# A nanobody against small ribosomal subunit protein eS24

The target was small ribosomal subunit protein eS24: MEEAIEVVSKVSRKSIPRREYEIKVKHAGRGIPSRAELRKMLIPNLRENPDTTVIVKILGETGLQESKVIVHAYDDRGVMELFEPGHVLRKNFQIEEKEGEEGDKG

The starting nanobody was: QVQLVESGGGLVQPGGSLRLSCAASGFTVYDYSMYWVRQAPGKGPEWLSHMFGDSDETKYTDSVKGRFTISRDNAKNTLYLQMNSLKPDDTAVYYCVAENPDYPEEVYWGQGTQVTVSS

Co-folded model of the target and the binder:
Amino acid sequence: MEEAIEVVSKVSRKSIPRREYEIKVKHAGRGIPSRAELRKMLIPNLRENPDTTVIVKILGETGLQESKVIVHAYDDRGVMELFEPGHVLRKNFQIEEKEGEEGDKG
Amino acid sequence: QVQLVESGGGLVQPGGSLRLSCAASGFTVYDYSMYWVRQAPGKGPEWLSHMFGDSDETKYTDSVKGRFTISRDNAKNTLYLQMNSLKPDDTAVYYCVAENPDYPEEVYWGQGTQVTVSS
Repeated sequence: MEEAIEVVSKVSRKSIPRREYEIKVKHAGRGIPSRAELRKMLIPNLRENPDTTVIVKILGETGLQESKVIVHAYDDRGVMELFEPGHVLRKNFQIEEKEGEEGDKG
Repeated sequence: QVQLVESGGGLVQPGGSLRLSCAASGFTVYDYSMYWVRQAPGKGPEWLSHMFGDSDETKYTDSVKGRFTISRDNAKNTLYLQMNSLKPDDTAVYYCVAENPDYPEEVYWGQGTQVTVSS
């Protein structure tokens, strides 16, 4: 269904080659969306490449029916894999211990 | 004041080894994400390796994976890059870079050290 999405900030770093988004997602009457749901909802809206974009954090606020979502987007998968910790990559892409190989799903 | 000072560069033959050091002051190296970056003449910067802050996790770009090893000595507040099996294509200025993971605007670069791999 329709969630309200507000991009609170977008930062393109010069020194670190990624774009960082802070996004507010209102999900009234529902629990916090899963990472998979957020990826489907947010990444096309940001016009970013899902194969090189990760949801880093999902933060709920007590007493509000909204979540803060931190997103990192890259131009290159190898760069993304260098900058992001393994657990973030696994949560976004379900990558097993075969890092550096062409994965099943990106 | 945050400072990063690289050393250990020099001239080496193909197949040789060098160890770069990055002495840090003004912060604790364990707390920051630490990187090695190189820049060859006429090329953009190439990010080579990452030692994650508050962690021992490391990552490498494909071009150096298996040949280069990033490490950290917290007692000396120093980051290292062990470079083995050096090739002419590894010729570049090598920079140490520090990032506070909680404050991405705090990114610091050293002045760099030259590595030249040539017969």

Every structure and every effect on binding described here was computed, and none was measured.

## CDR2 and its neighbours at the target's L82 and F83

The first variant, H50G, was predicted to bind the target far more weakly than the starting design. The binder's H50, in CDR2, had rested against the target's helical residues L82 and F83 and hydrogen-bonded to the backbone of L82. Glycine has no side chain for either job, which probably explains why no reliable bound arrangement emerged. The starting design remained the parent sequence, the best so far and the one to which new mutations were added.

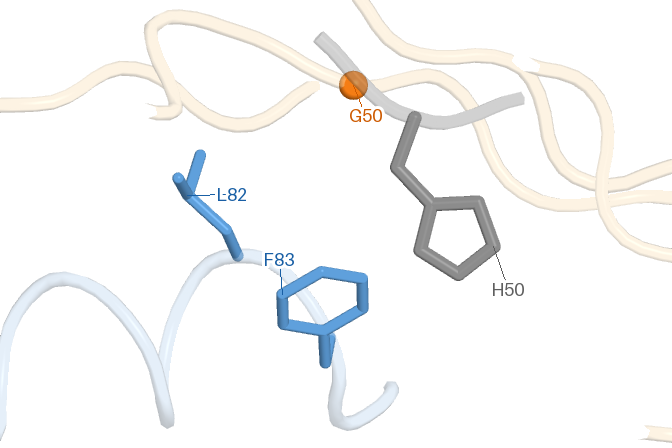
H50G beside the target's L82 and F83, with the old side chain in gray, the new residue in orange and target residues in blue. The close-ups each come from a single predicted structure, whose polar contacts are dashed; a bond that most other predictions lack is treated as absent in the text.

Carrying K59L and P104Y, the binder was expected to attach much less firmly. In the parent sequence, K59 of CDR2 lay against the target's L82, and P104 of CDR3 against the target's R13. The variant could not be placed with confidence, so its contacts were unknown, and neither mutation could be blamed alone.

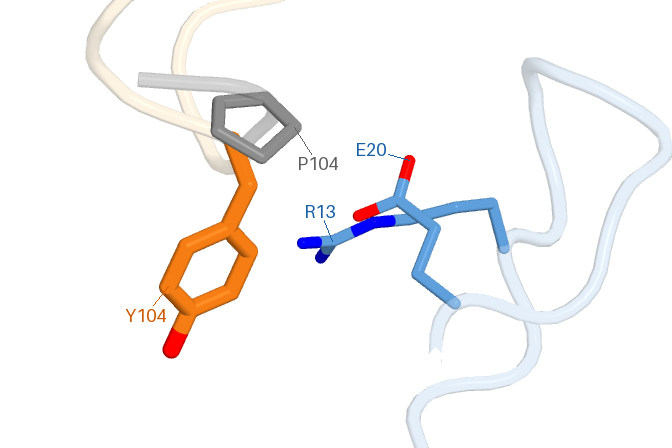
P104Y near the target's R13 and E20, with the variant laid onto the parent's pose.

Once H50L, K59F, E99Q and P104K were in the sequence, predicted affinity was far lower, and the complex was poorly defined. The binder's E99, in CDR3, had touched the target's I16 and formed a salt bridge with its R18, a pairing that neutral glutamine cannot make. Leucine could not supply H50's hydrogen bond, and lysine at 104 may have been repelled by the target's R13.

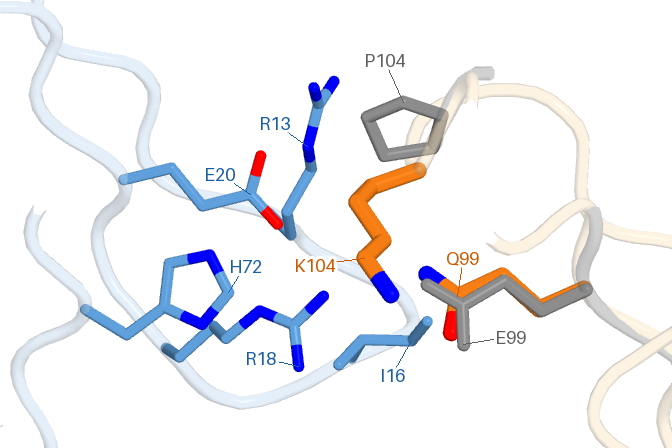
P104K and E99Q, laid onto the parent's pose, among the target's R13, I16, R18, E20 and H72.

With Y35K, F52L, E57I and P104I, modelled binding suffered badly. The binder's Y35, in CDR1, had leaned on the target's F83. In CDR2, F52 had covered the target's F83, E84 and P85, while E57 met P85 and hydrogen-bonded to the G86 backbone. Disturbing so much of one patch was a plausible cause, although there was no dependable structure to check.

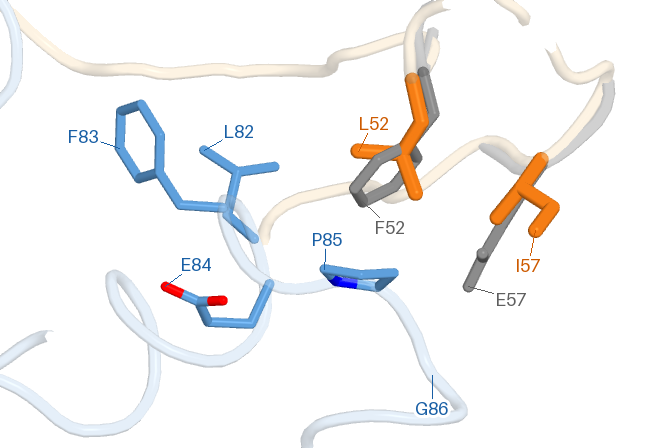
F52L and E57I, laid onto the parent's pose, along target residues L82 to G86.

Under the Y35T variant, the predicted interaction was disfavoured. Threonine still reached the target's F83, but the binder lost H50's hydrogen bond to L82, E99's salt bridge to R18 and the contact of framework residue W47 with I16. New hydrogen bonds to the target's S15 and E84 backbones, and packing on its R13, evidently did not compensate. Shrinking one side chain seemed to shift the fit well beyond its own position.

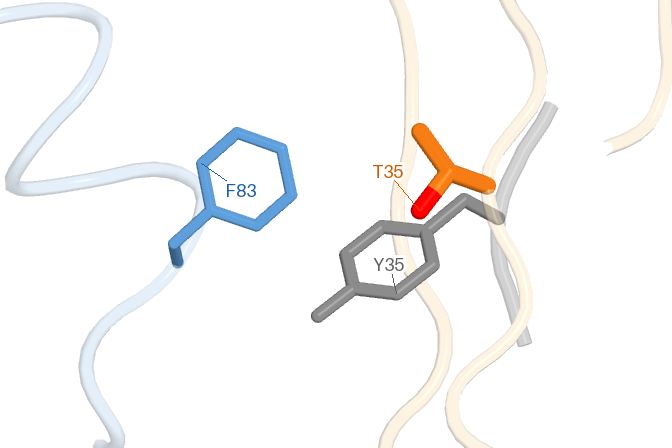
Y35T next to the target's F83.

## CDR2 and CDR3 across the two target patches

All told, the variant with F52Y, P104D, E105S and V107G was predicted to bind far more weakly, and it found no settled position. Glycine removed the side chain with which the binder's V107 had met the target's loop residues S15 and I16, while tyrosine added a hydroxyl near the target's F83 to P85. Either might have hurt, as might the mutations at 104 and 105.

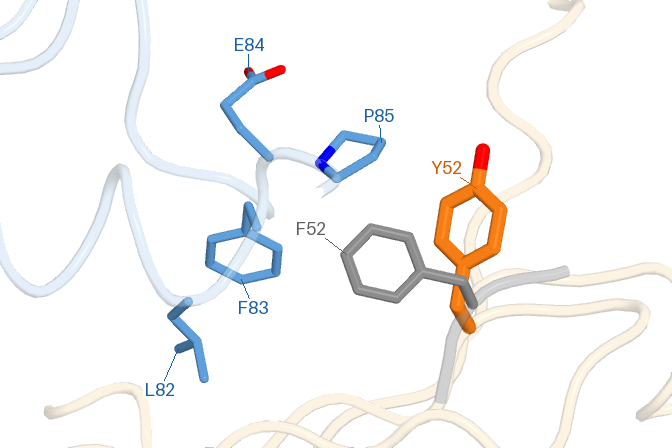
F52Y beside the target's L82, F83, E84 and P85.

Carrying H50N and P104L, the binder was modelled as attaching less firmly. Asparagine kept the hydrogen bond to the target's L82 backbone but gave up histidine's packing against L82 and F83. The binder's L104 touched the target's E20 and bonded through its own backbone to R13, and the binder's D102 gained a salt bridge to the target's K57. A decline despite these gains suggested that the histidine ring mattered, though this pair could not prove it.

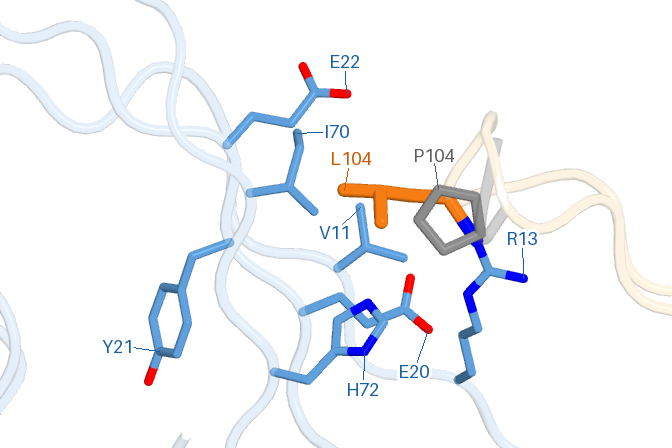
P104L among the target's V11, R13, E20, Y21, E22, I70 and H72, with the parent laid onto the new pose.

Once H50M alone was in the sequence, computed affinity was far lower, with no trustworthy binding geometry. Methionine is hydrophobic enough for the target's L82 and F83, but it lacks a flat ring and cannot donate a side-chain hydrogen bond. Nonpolar bulk alone apparently did not satisfy this position.

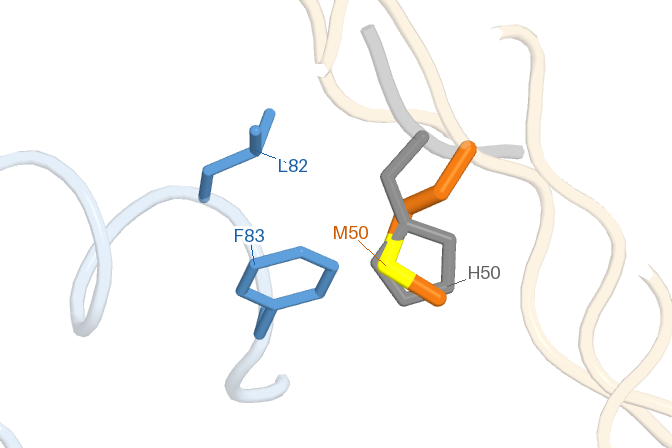
H50M beside the target's L82 and F83.

In the case of Y35H, E99D, P104A and E105Y, predicted binding suffered severely. Aspartate kept the charge of the binder's E99 but shortened its reach toward the target's R18, and tyrosine added bulk where E105 had only grazed the target's R13. The binder's placement was too uncertain to show which mutations were responsible.

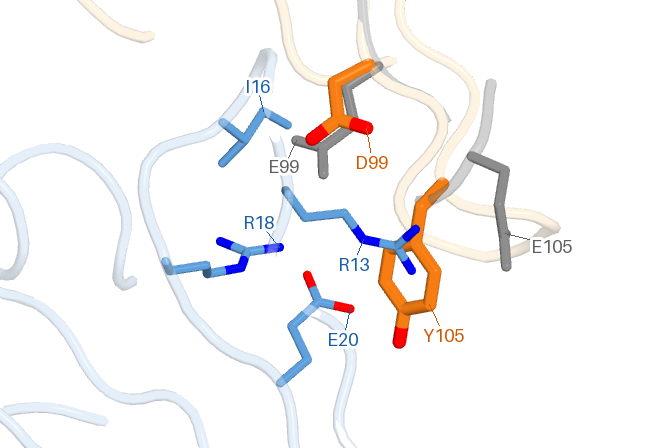
E105Y and E99D, laid onto the parent's pose, near the target's R13, I16, R18 and E20.

Under K59G, the modelled interaction was strongly disfavoured, and no convincing complex formed. Lysine is easily thought of as just a charge, but its long hydrocarbon stem can pack, and K59 had lain against the target's L82. Glycine removed that surface and may also have loosened the binder's backbone.

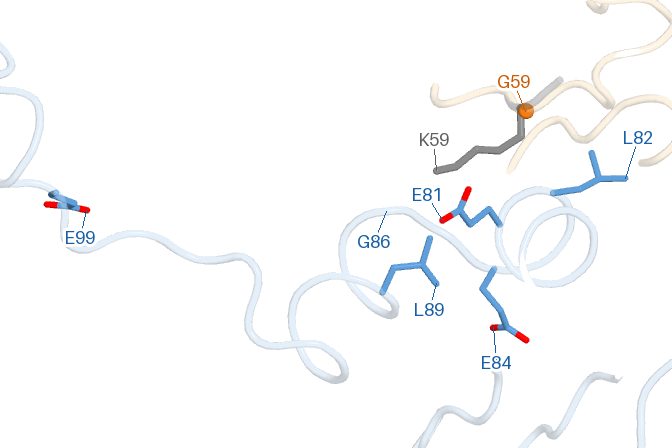
K59G with the target's E81, L82, E84, G86, L89 and E99.

The F52W variant was likewise predicted to bind far more weakly, and could not be docked reliably. Tryptophan preserved aromatic character, but its larger ring system may not have fitted where phenylalanine met the target's F83, E84 and P85. The starting design was still the parent sequence.

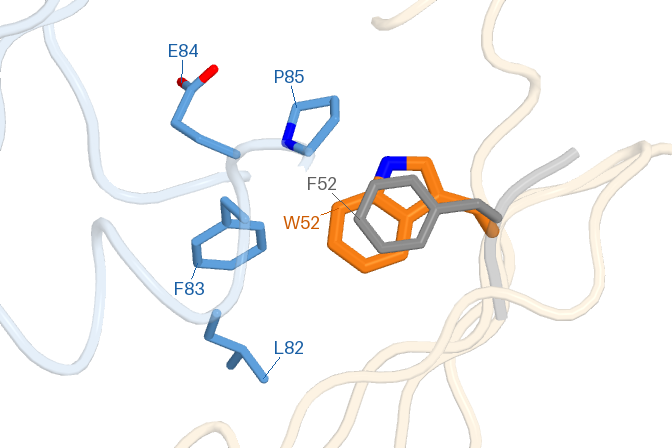
F52W beside the target's L82, F83, E84 and P85.

## CDR3 along the target's R13 to R18

Carrying V107D, the binder was expected to attach more firmly. Valine had offered only nonpolar contact with the target's S15 and I16. Aspartate stayed against S15, hydrogen-bonded to it and formed a salt bridge with the target's R13, so a carboxylate seemed better matched to this polar, positively charged loop. The binder's Y35 and W47 also gained hydrogen bonds to S15, and Y35 reached I16. This variant became the parent sequence.

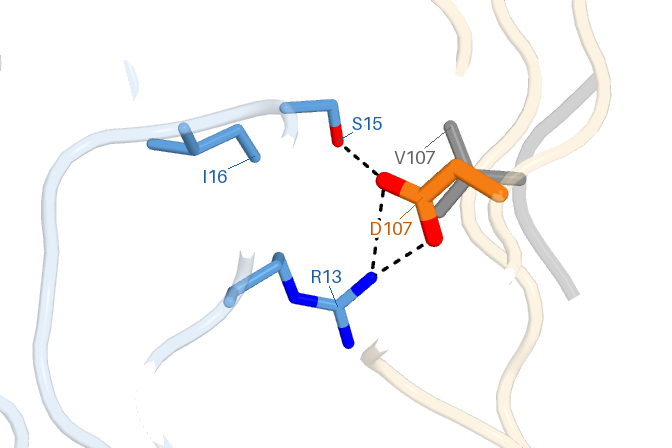
V107D with the target's R13, S15 and I16.

Once D54G, Y103K, E106D and D107I were added, predicted affinity was lower. Isoleucine restored valine-like packing on the target's S15 and I16, while the salt bridge and the hydrogen bonds to S15 disappeared. The other mutated positions made no lasting contact before or after, which left D107I the likeliest cause, though it was not tested alone.

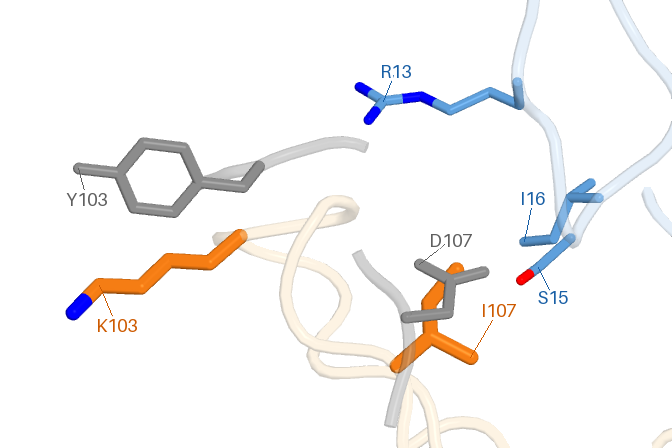
D107I and Y103K with the target's R13, S15 and I16.

With E99S and N100D, computed binding suffered heavily. Serine only brushed the target's R13 and I16, where glutamate had packed on I16 and paired with R18. The new aspartate next door found no steady partner, and the binder's hydrogen bond from Y35 to the target's S15 was also lost. Net charge was unchanged, which suggested that the placement of the acid was what counted.

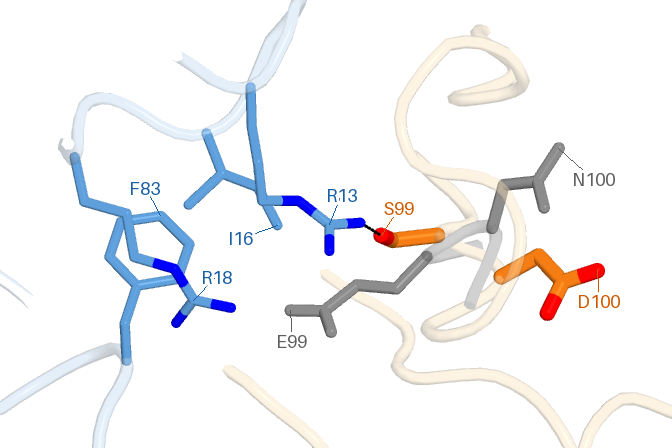
E99S and N100D with the target's R13, I16, R18 and F83.

## The three CDRs around the target's I16, F83 and P85

Under Y35H and Y103S, the predicted interaction was favoured. Histidine kept the contact with the target's F83 but let go of S15 and I16, and position 103 made no steady contact as either residue. Elsewhere, the binder's N100 backbone bonded to the target's R13, framework residue W109 bonded to S15, and D107 reached I16, while W47 and H50 lost some contacts. The gain may have come from CDR3 settling differently. Both mutations entered the parent sequence.

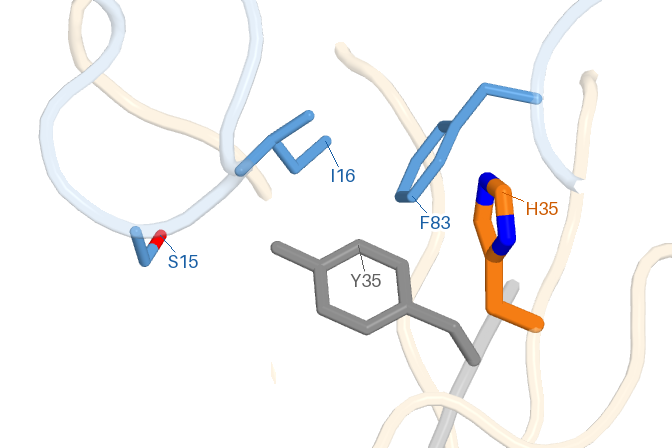
Y35H with the target's S15, I16 and F83.

All told, the variant with E57A and E105K was modelled as binding more weakly. Alanine lost E57's packing on the target's P85 and its hydrogen bond to the G86 backbone. Lysine found no partner where E105 had skimmed the target's V11 and K14, and the binder's W109 lost its bond to S15. H50 gained contacts, but apparently too little to offset these losses.

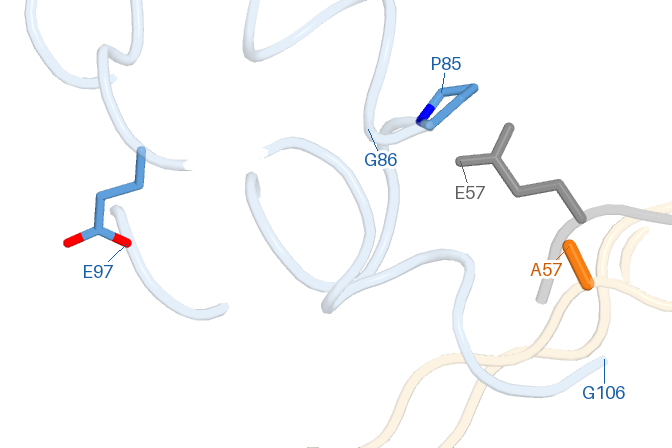
E57A with the target's P85, G86, E97 and G106.

Carrying S33N, H35Y, F52V and P104A, the binder was predicted to attach more firmly. A104 touched the target's V11 as well as R13 and made a backbone-to-backbone hydrogen bond with K14, perhaps because replacing proline frees an amide hydrogen and relaxes the loop. The restored Y35 spanned the target's I16 and F83. The smaller V52 kept only P85, while H50 gained a bond to the target's F83 backbone and K59 reached P85. N33 had no stable contact. All four were carried forward, with their separate contributions unresolved.

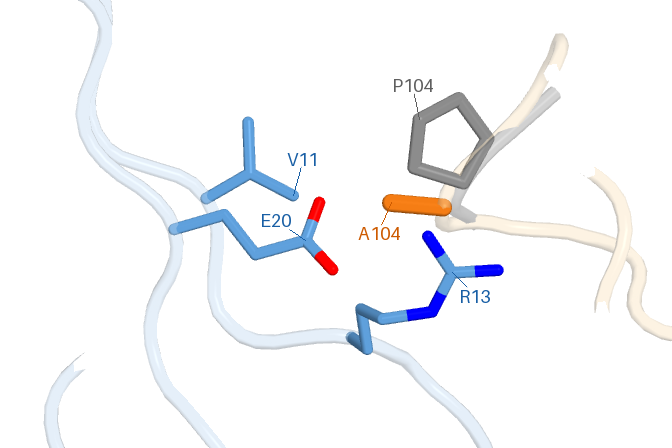
P104A with the target's V11, R13 and E20.

Once V52I, N100Y, S103V and D107S were in that parent sequence, expected affinity was far lower, and no clear binding mode remained. Serine could not maintain D107's salt bridge to the target's R13. The binder's N100 and S103 had both held R13 through their backbones, so bulkier residues may have distorted the loop, and isoleucine may have crowded the target's P85. These mutations were dropped.

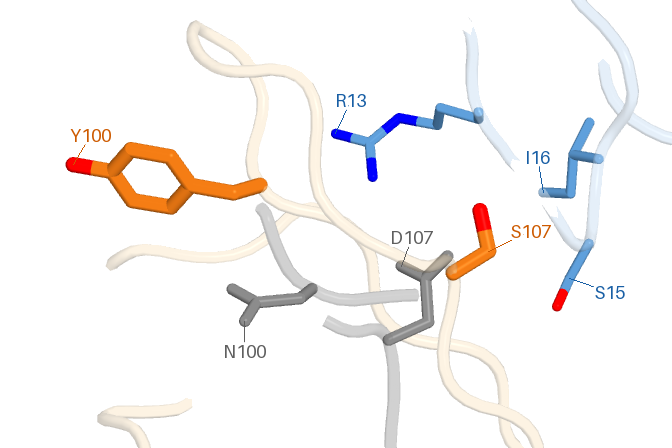
D107S and N100Y with the target's R13, S15 and I16.

## The whole interface

The best design carried S33N, F52V, Y103S, P104A and V107D. It had a confidently modelled interface and was predicted to bind far better than the starting nanobody.

Its sequence was: QVQLVESGGGLVQPGGSLRLSCAASGFTVYDYNMYWVRQAPGKGPEWLSHMVGDSDETKYTDSVKGRFTISRDNAKNTLYLQMNSLKPDDTAVYYCVAENPDSAEEDYWGQGTQVTVSS

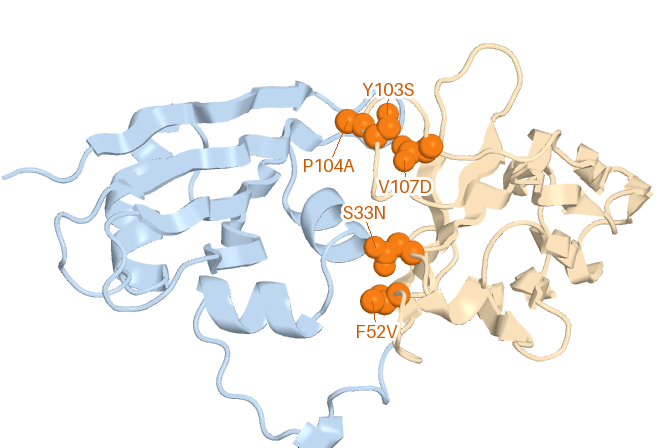
The final complex, with the target in pale blue, the binder in pale orange and side chains that differ from the start as orange spheres.

The predictions favoured a binder that held two patches of the target. On the stretch from E81 to G86, they favoured packing combined with hydrogen bonds to the target's backbone, supplied by histidine at binder position 50, glutamate at 57 and lysine at 59. They also favoured an aromatic ring at 35, with Y35 and the unmutated W47 each bridging the target's F83 and I16. Position 52 accepted phenylalanine or, alongside other mutations, valine against the target's P85.

Along the target's V11 to R18, the predictions favoured precisely placed acids: glutamate at binder position 99 for R18, and aspartate at 107 for R13 and S15. They also favoured a CDR3 whose backbone could bond to the target's R13 and K14, as seen with small residues at 103 and 104, although neither substitution was tested alone.

The choices to avoid, judged by predicted binding of single mutations, were glycine or methionine at 50, glycine at 59, threonine at 35 and tryptophan at 52. Combined mutations argued, less directly, against giving up the binder's acids at 57, 99 and 107.